The target is the protein component of ribonuclease P from Chloroflexota.

Target sequence: MSPIRIKKENRLRKTKEFSLVYSKGDSWVNELLVLKAMPNGIQGVTRFGFSVGKRAGNAVVRNTIKRRTREAVRHIPIVDGWDLVFIAKSRANKAKYNQLLSSVHNLLEKASLLNTGTTSQE

Starting nanobody (VHH), numbered sequentially along the chain: QVQLVESGGGLVQPGGSLRLSCAASGFTSNIYFMAWFRQAPGKEREGVSWLYLRNGVATYVDSVKDRFTISRHNANNTVYLQMNMLKPEDTAIYYCAAIERGKASFSASDASYWGQGTQVTVSS

All structures and binding effects described here come from computation rather than experiment.

## Mutant 1: F106Y

What does adding a hydroxyl to the nanobody's CDR3, through F106Y, do?

Result: Predicted binding is greatly improved. The starting design has no reliable placement on the target, but this mutant does. Y106 lies against target G41, I42 and G81 and hydrogen-bonds to the backbone of N40, G41 and G81. Glycine leaves the backbone of these loops accessible, which probably suits a flat ring with a polar tip. The mutant becomes the incumbent, the design on which further mutations are made.

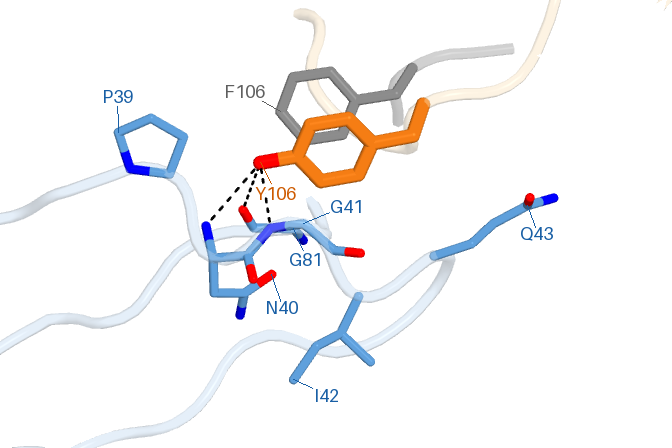
F106Y beside target N40, G41, I42 and G81, with the old side chain in gray, the new one in orange and target residues in blue. Throughout, dashed lines are the polar contacts of just the one model drawn; the text counts only contacts that most of the models share.

## Mutant 2: R54Y+S109L

How does the incumbent respond to R54Y+S109L, in CDR2 and CDR3 respectively?

Result: The mutant underperforms badly in silico and cannot be placed with confidence. Binder R54 forms a salt bridge with target D26, which a neutral tyrosine cannot reproduce, while binder S109 has no consistent partner. Losing the charge pair is the likelier cause, although neither mutation is tested alone.

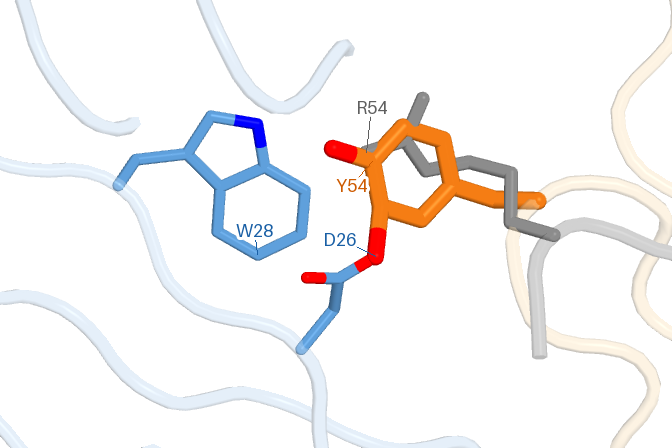
R54Y with target D26 and W28.

## Mutant 3: Y52E+S107M

What follows from Y52E+S107M, an acid in CDR2 and a methionine in CDR3?

Result: The pair is predicted to destabilize the complex severely, leaving no dependable binding mode. In the incumbent, Y52 hydrogen-bonds to target D26 and rests on P39 and W82, whereas binder S107 only grazes target Q43. Glutamate removes the ring and would bring a negative charge near D26, either of which could contribute.

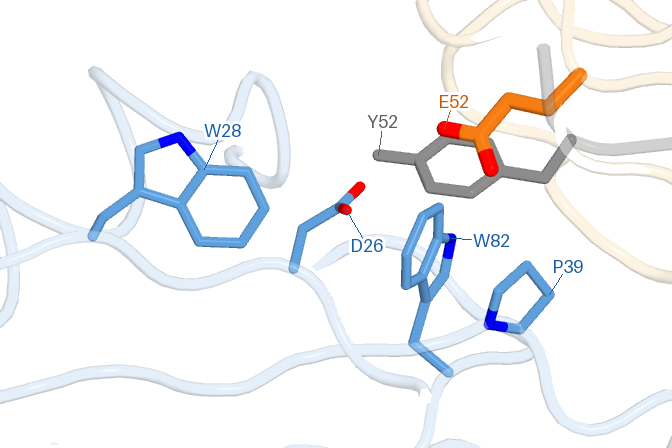
Y52E among target D26, W28, P39 and W82.

## Mutant 4: R54L+Y106D

What if R54L+Y106D takes a positive charge from CDR2 and puts a negative one in CDR3?

Result: Predicted binding is sharply reduced, and no convincing complex forms. Leucine cannot make the salt bridge to target D26, and aspartate lacks the ring and reach that Y106 uses against target G41, I42 and G81. The two losses cannot be weighed separately.

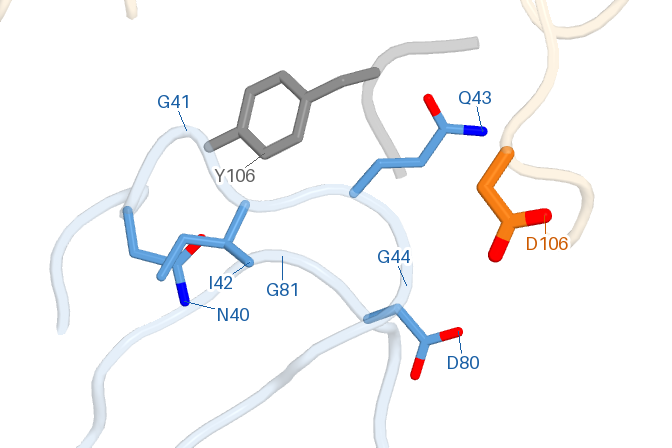
Y106D, overlaid on the incumbent's pose, near target N40, G41, I42, D80 and G81.

## Mutant 5: Y106E

Can a longer acid, introduced alone as Y106E, stand in for tyrosine?

Result: The modelled interface deteriorates drastically, to the point that the nanobody's position is uncertain. Charged glutamate has no ring to lay against target G41 and G81 and cannot donate a hydrogen bond to a backbone carbonyl. Polarity alone seems insufficient here.

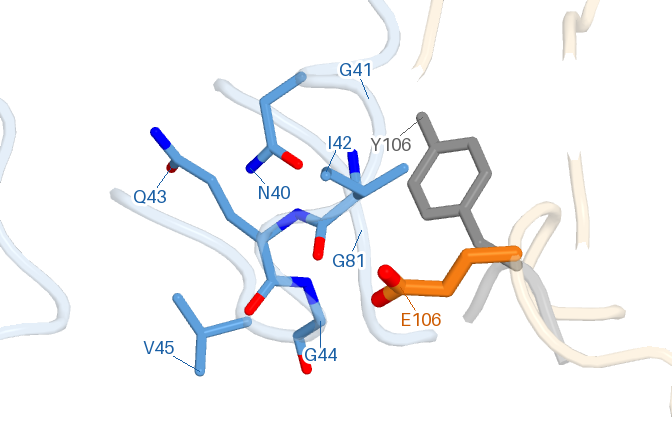
Y106E alongside target N40 through V45 and G81.

## Mutant 6: N55D+T59R

How do the new CDR2 charges of N55D+T59R fare?

Result: This mutant underperforms by a wide margin in silico, with no trustworthy pose. In the incumbent, N55 hydrogen-bonds to the backbone of target K24, and T59 sits against target G41. Aspartate gives up the amide's hydrogen-bond donor, and arginine may be too large for threonine's place. Either or both could be responsible.

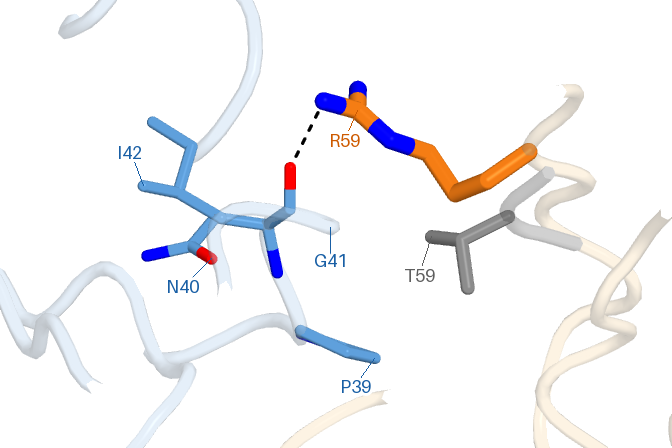
T59R next to target P39, N40, G41 and I42.

## Mutant 7: A104N+S109E

What comes of making CDR3 more polar with A104N+S109E?

Result: The pair is predicted to stabilize the complex substantially. Where A104 leans on target W82, N104 lies against target D80 and hydrogen-bonds to its backbone. Elsewhere, binder Y32 gains a hydrogen bond to the backbone of target A111, while binder Y52 and T59 settle against target D26 and P39, respectively.

E109, like the serine before it, makes no lasting contact. That points toward the new amide as the source of the gain without proving it. Both mutations join F106Y in the incumbent.

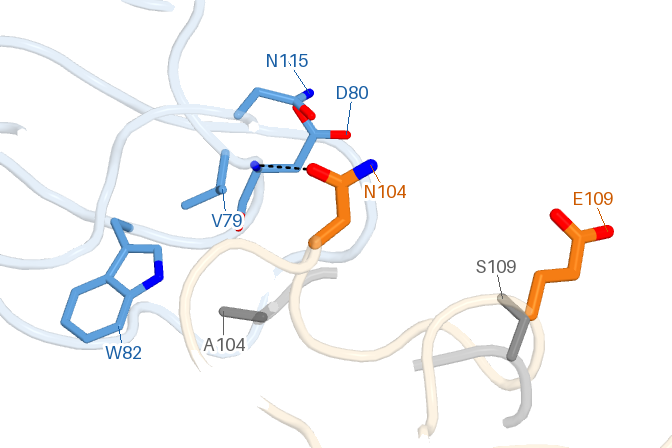
A104N+S109E with target V79, D80, W82 and N115.

## Mutant 8: Y52H+D110R

What is the effect of Y52H+D110R, a smaller ring in CDR2 and a charge reversal in CDR3?

Result: Predicted binding is heavily reduced, and the pose is no longer well defined. Histidine may be too short to reach target D26 while covering P39 and W82, as tyrosine does. Binder D110 has no stable contact with the target, but reversing its charge could alter the shape of CDR3.

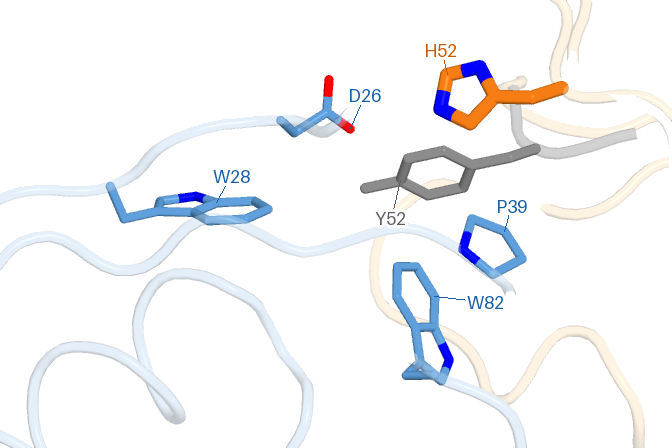
Y52H near target D26, W28, P39 and W82.

## Mutant 9: R101K+G102N

What happens when CDR3 neighbours change together in R101K+G102N?

Result: The mutant outperforms the incumbent in silico. K101 still rests on target S112, though without arginine's hydrogen bond. N102 keeps the backbone-to-backbone bond with S112 and loses glycine's bond to target T116. It also packs against S112 and hydrogen-bonds to the backbone of target L113 and L114.

An amide gripping exposed loop backbone plausibly outweighs the losses, but the gain belongs to the pair. Both mutations are carried forward.

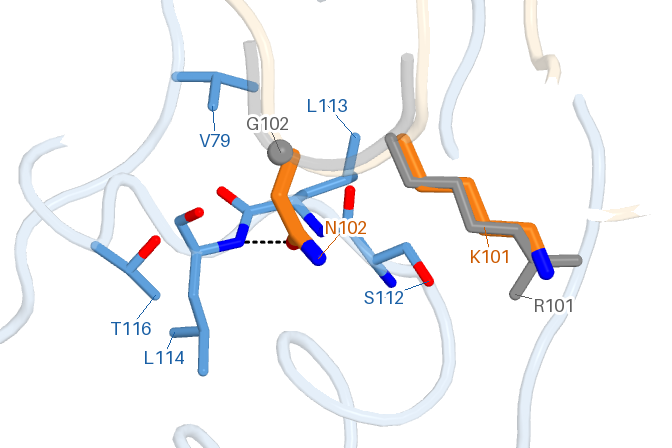
R101K+G102N beside target S112, L113, L114 and T116.

## Mutant 10: N104G+Y106N

How does shrinking CDR3 side chains with N104G+Y106N play out?

Result: The modelled interface deteriorates. G104 loses the hydrogen bond to the backbone of target D80 and merely brushes V79 and D80. N106 only skims the loops that tyrosine holds. Other contacts rearrange, with binder W50 meeting target G41 and binder S105 trading its bond to target W82 for one to the G81 backbone, but these apparently do not compensate.

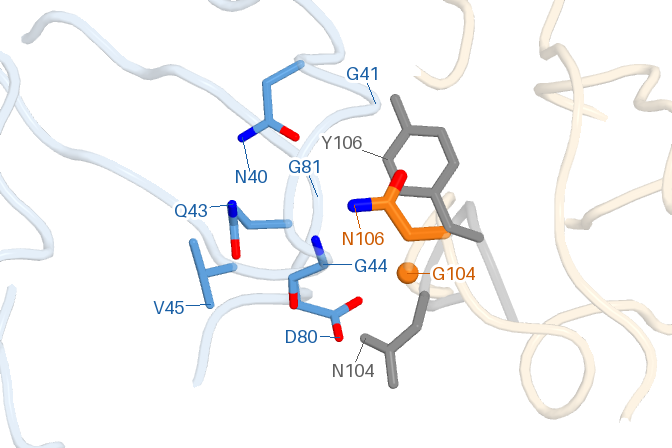
N104G+Y106N with target N40, G41, Q43, D80 and G81.

## Mutant 11: Y106I

How does a branched hydrophobic side chain, from Y106I, compare with tyrosine?

Result: It is predicted to destabilize the complex strongly, and no credible pose remains. Isoleucine's side chain cannot hydrogen-bond to the backbone of target N40 and G41, and it has no flat face. Taken with the starting phenylalanine, this suggests that hydrophobic bulk is not enough.

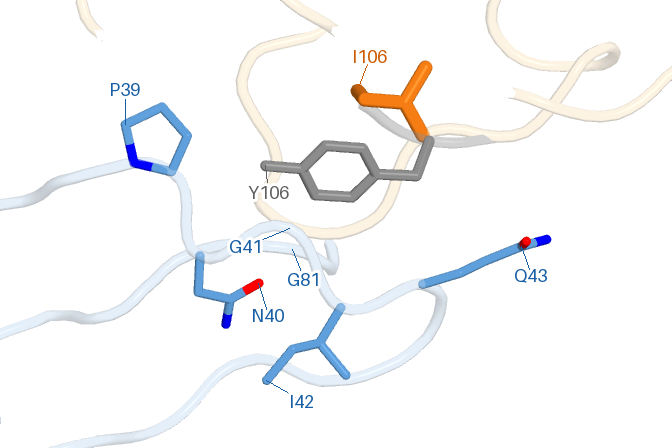
Y106I, superimposed on the incumbent's pose, near target P39 through Q43 and G81.

## Mutant 12: N102F

What does exchanging a CDR3 amide for a ring, in N102F, do?

Result: Predicted binding is steeply reduced, with no clear placement of the nanobody. Phenylalanine cannot make asparagine's side-chain bonds to the backbone of target L113 and L114. Since glycine supports a pose in earlier incumbents without those bonds, the ring's bulk is probably a problem too.

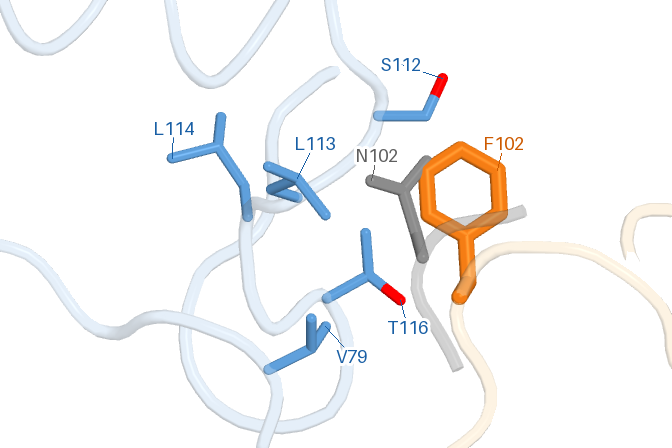
N102F among target V79, S112, L113, L114 and T116.

## Mutant 13: Y52F+V57T

What if CDR2 loses one hydroxyl and gains another through Y52F+V57T?

Result: In silico, the mutant underperforms by a long way. F52 stays on target P39 and W82 but loses its hydrogen bond and packing with D26. T57 touches P39 just as valine does. Binder T59 also slips off P39, and binder Y106 loses its bond to the backbone of target N40, so the disturbance extends beyond the mutated sites.

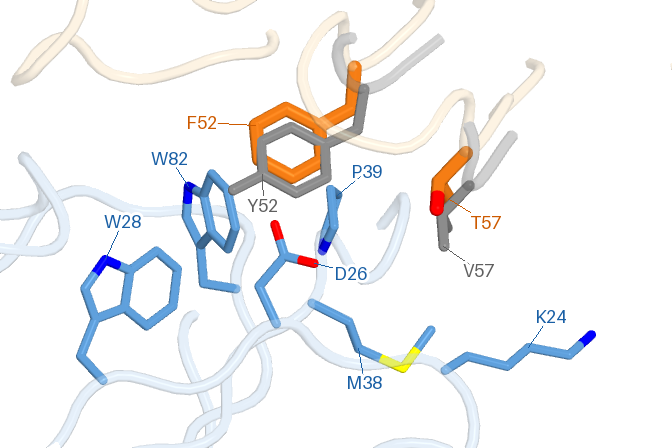
Y52F+V57T with target K24, D26, P39 and W82.

## Mutant 14: Y52F

What does Y52F do by itself?

Result: Predicted binding is reduced, though less than with the pair. The ring again keeps target P39 and W82 and lets go of D26, which suggests that the hydroxyl makes a contribution of its own. The comparison also implies an added cost from V57T, perhaps because P39 is better matched by nonpolar valine.

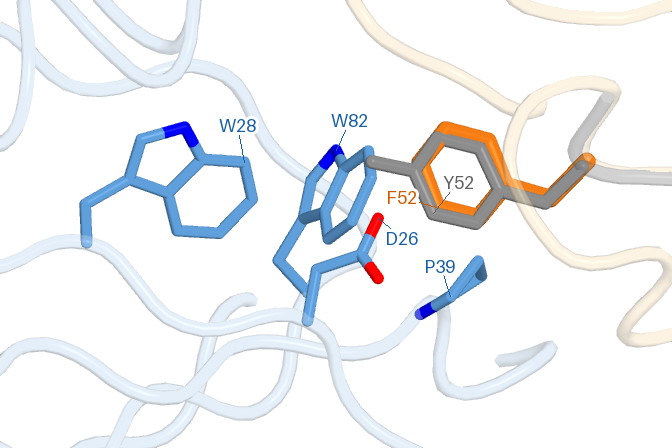
Y52F beside target D26, W28, P39 and W82.

## Mutant 15: T59S+S105Y

Where does T59S+S105Y, trimming CDR2 and enlarging CDR3, leave the design?

Result: Predicted binding is essentially unchanged, and the incumbent stays. Y105 gives up serine's hydrogen bond to target W82, packs against P39, G81 and W82, and bonds to the backbone of N40, G41 and G81. However, binder Y106 loses its own bonds to N40 and G41 and turns to target D80.

Binder N104 stops packing against D80, and S59 makes only light contact with target P39 and G41. The new tyrosine seems largely to take over its neighbour's job, so gains and losses may cancel.

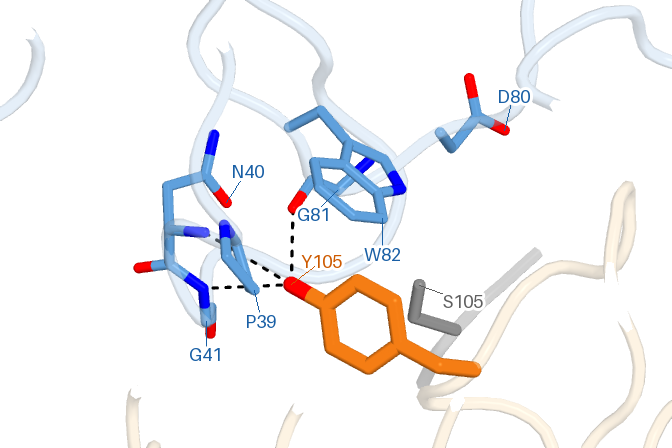
S105Y among target P39, N40, G41, D80, G81 and W82.

## Mutant 16: Y32R+M34V

How does CDR1 respond to Y32R+M34V?

Result: The pair is predicted to destabilize the complex. R32 retains tyrosine's packing with target W82 and S112 and its bond to the A111 backbone. It adds a bond to the S112 backbone but no longer packs against A111. Binder position 34 has no persistent target contact in either form.

Elsewhere, binder R54 and S105 gain contacts, while T59 loses target P39 and N102 loses its bond to target L113. These mixed changes do not clearly explain the decline.

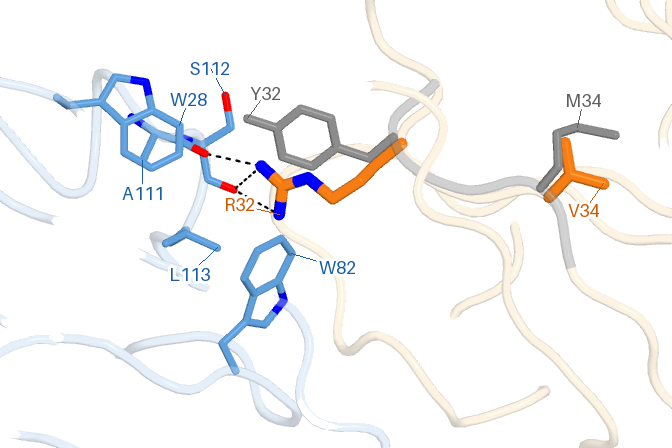
Y32R+M34V with target W28, W82, A111, S112 and L113.

## Mutant 17: Y52Q+Y106H

Can other hydrogen-bonding residues replace the CDR2 and CDR3 tyrosines, as in Y52Q+Y106H?

Result: The modelled interface deteriorates severely and has no settled arrangement. Glutamine lacks the ring that covers target P39 and W82, and histidine may fall short of the backbone at target N40 and G41. Shape and reach probably matter, though each mutation's share is unknown.

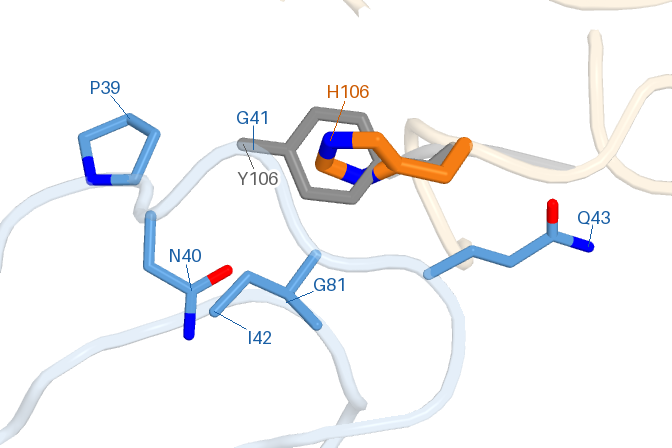
Y106H, laid over the incumbent's pose, beside target N40, G41, I42 and G81.

## Mutant 18: K101L+S105Q

What do a leucine and a glutamine in CDR3, from K101L+S105Q, bring?

Result: The mutant greatly underperforms in silico. L101 still sits against target S112, but Q105 loses serine's hydrogen bond to target W82 and makes only glancing contacts. Binder N104 loses its hold on target D80 and N102 its bond to target L113, although binder Y32 gains a bond to S112. CDR3 may be shifting out of place, and either mutation could be the cause.

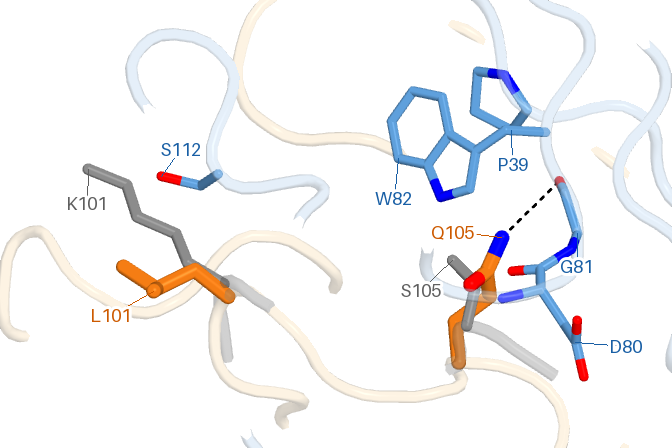
K101L+S105Q near target P39, D80, G81, W82 and S112.

## The final design

The best design overall is mutant 9, which carries R101K+G102N+A104N+Y106 in place of the starting residues, together with S109E. It far outperforms the starting nanobody in silico, and its interface is predicted with confidence.

Final sequence: QVQLVESGGGLVQPGGSLRLSCAASGFTSNIYFMAWFRQAPGKEREGVSWLYLRNGVATYVDSVKDRFTISRHNANNTVYLQMNMLKPEDTAIYYCAAIEKNKNSYSAEDASYWGQGTQVTVSS

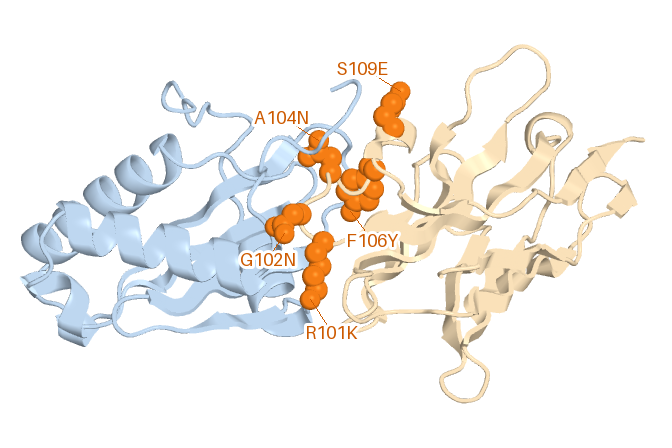
The whole final complex, with the target in pale blue, the binder in pale orange and side chains that differ from the start as orange spheres.

## What this target wants

The predictions favor side chains that hydrogen-bond to the target's exposed loop backbone. The clearest case is tyrosine at binder position 106, whose ring lies against target G41, I42 and G81 while it bonds to N40 and G41. Phenylalanine, isoleucine and glutamate all fare far worse there. Asparagines at binder 102 and 104 follow the same pattern, the first with target L113 and L114 and the second with D80, although each arrives with a companion mutation.

In CDR2, the models favor Y52, with its ring on target P39 and W82 and its hydroxyl on D26. Paired mutations give less direct support to a positive R54 facing target D26, an amide at 55 for the target's K24 backbone, and compact V57 and T59 against P39. In CDR1, aromatic Y32 and the untested F33 also cover target W82, to which binder S105 hydrogen-bonds.

The predictions argue against removing the ring or hydroxyl at binder 52 or 106, placing a bulky hydrophobe at 102, or introducing acids at the CDR2 positions facing target K24 and D26. They also suggest that a new contact is worth little if it displaces one that a neighbour already makes.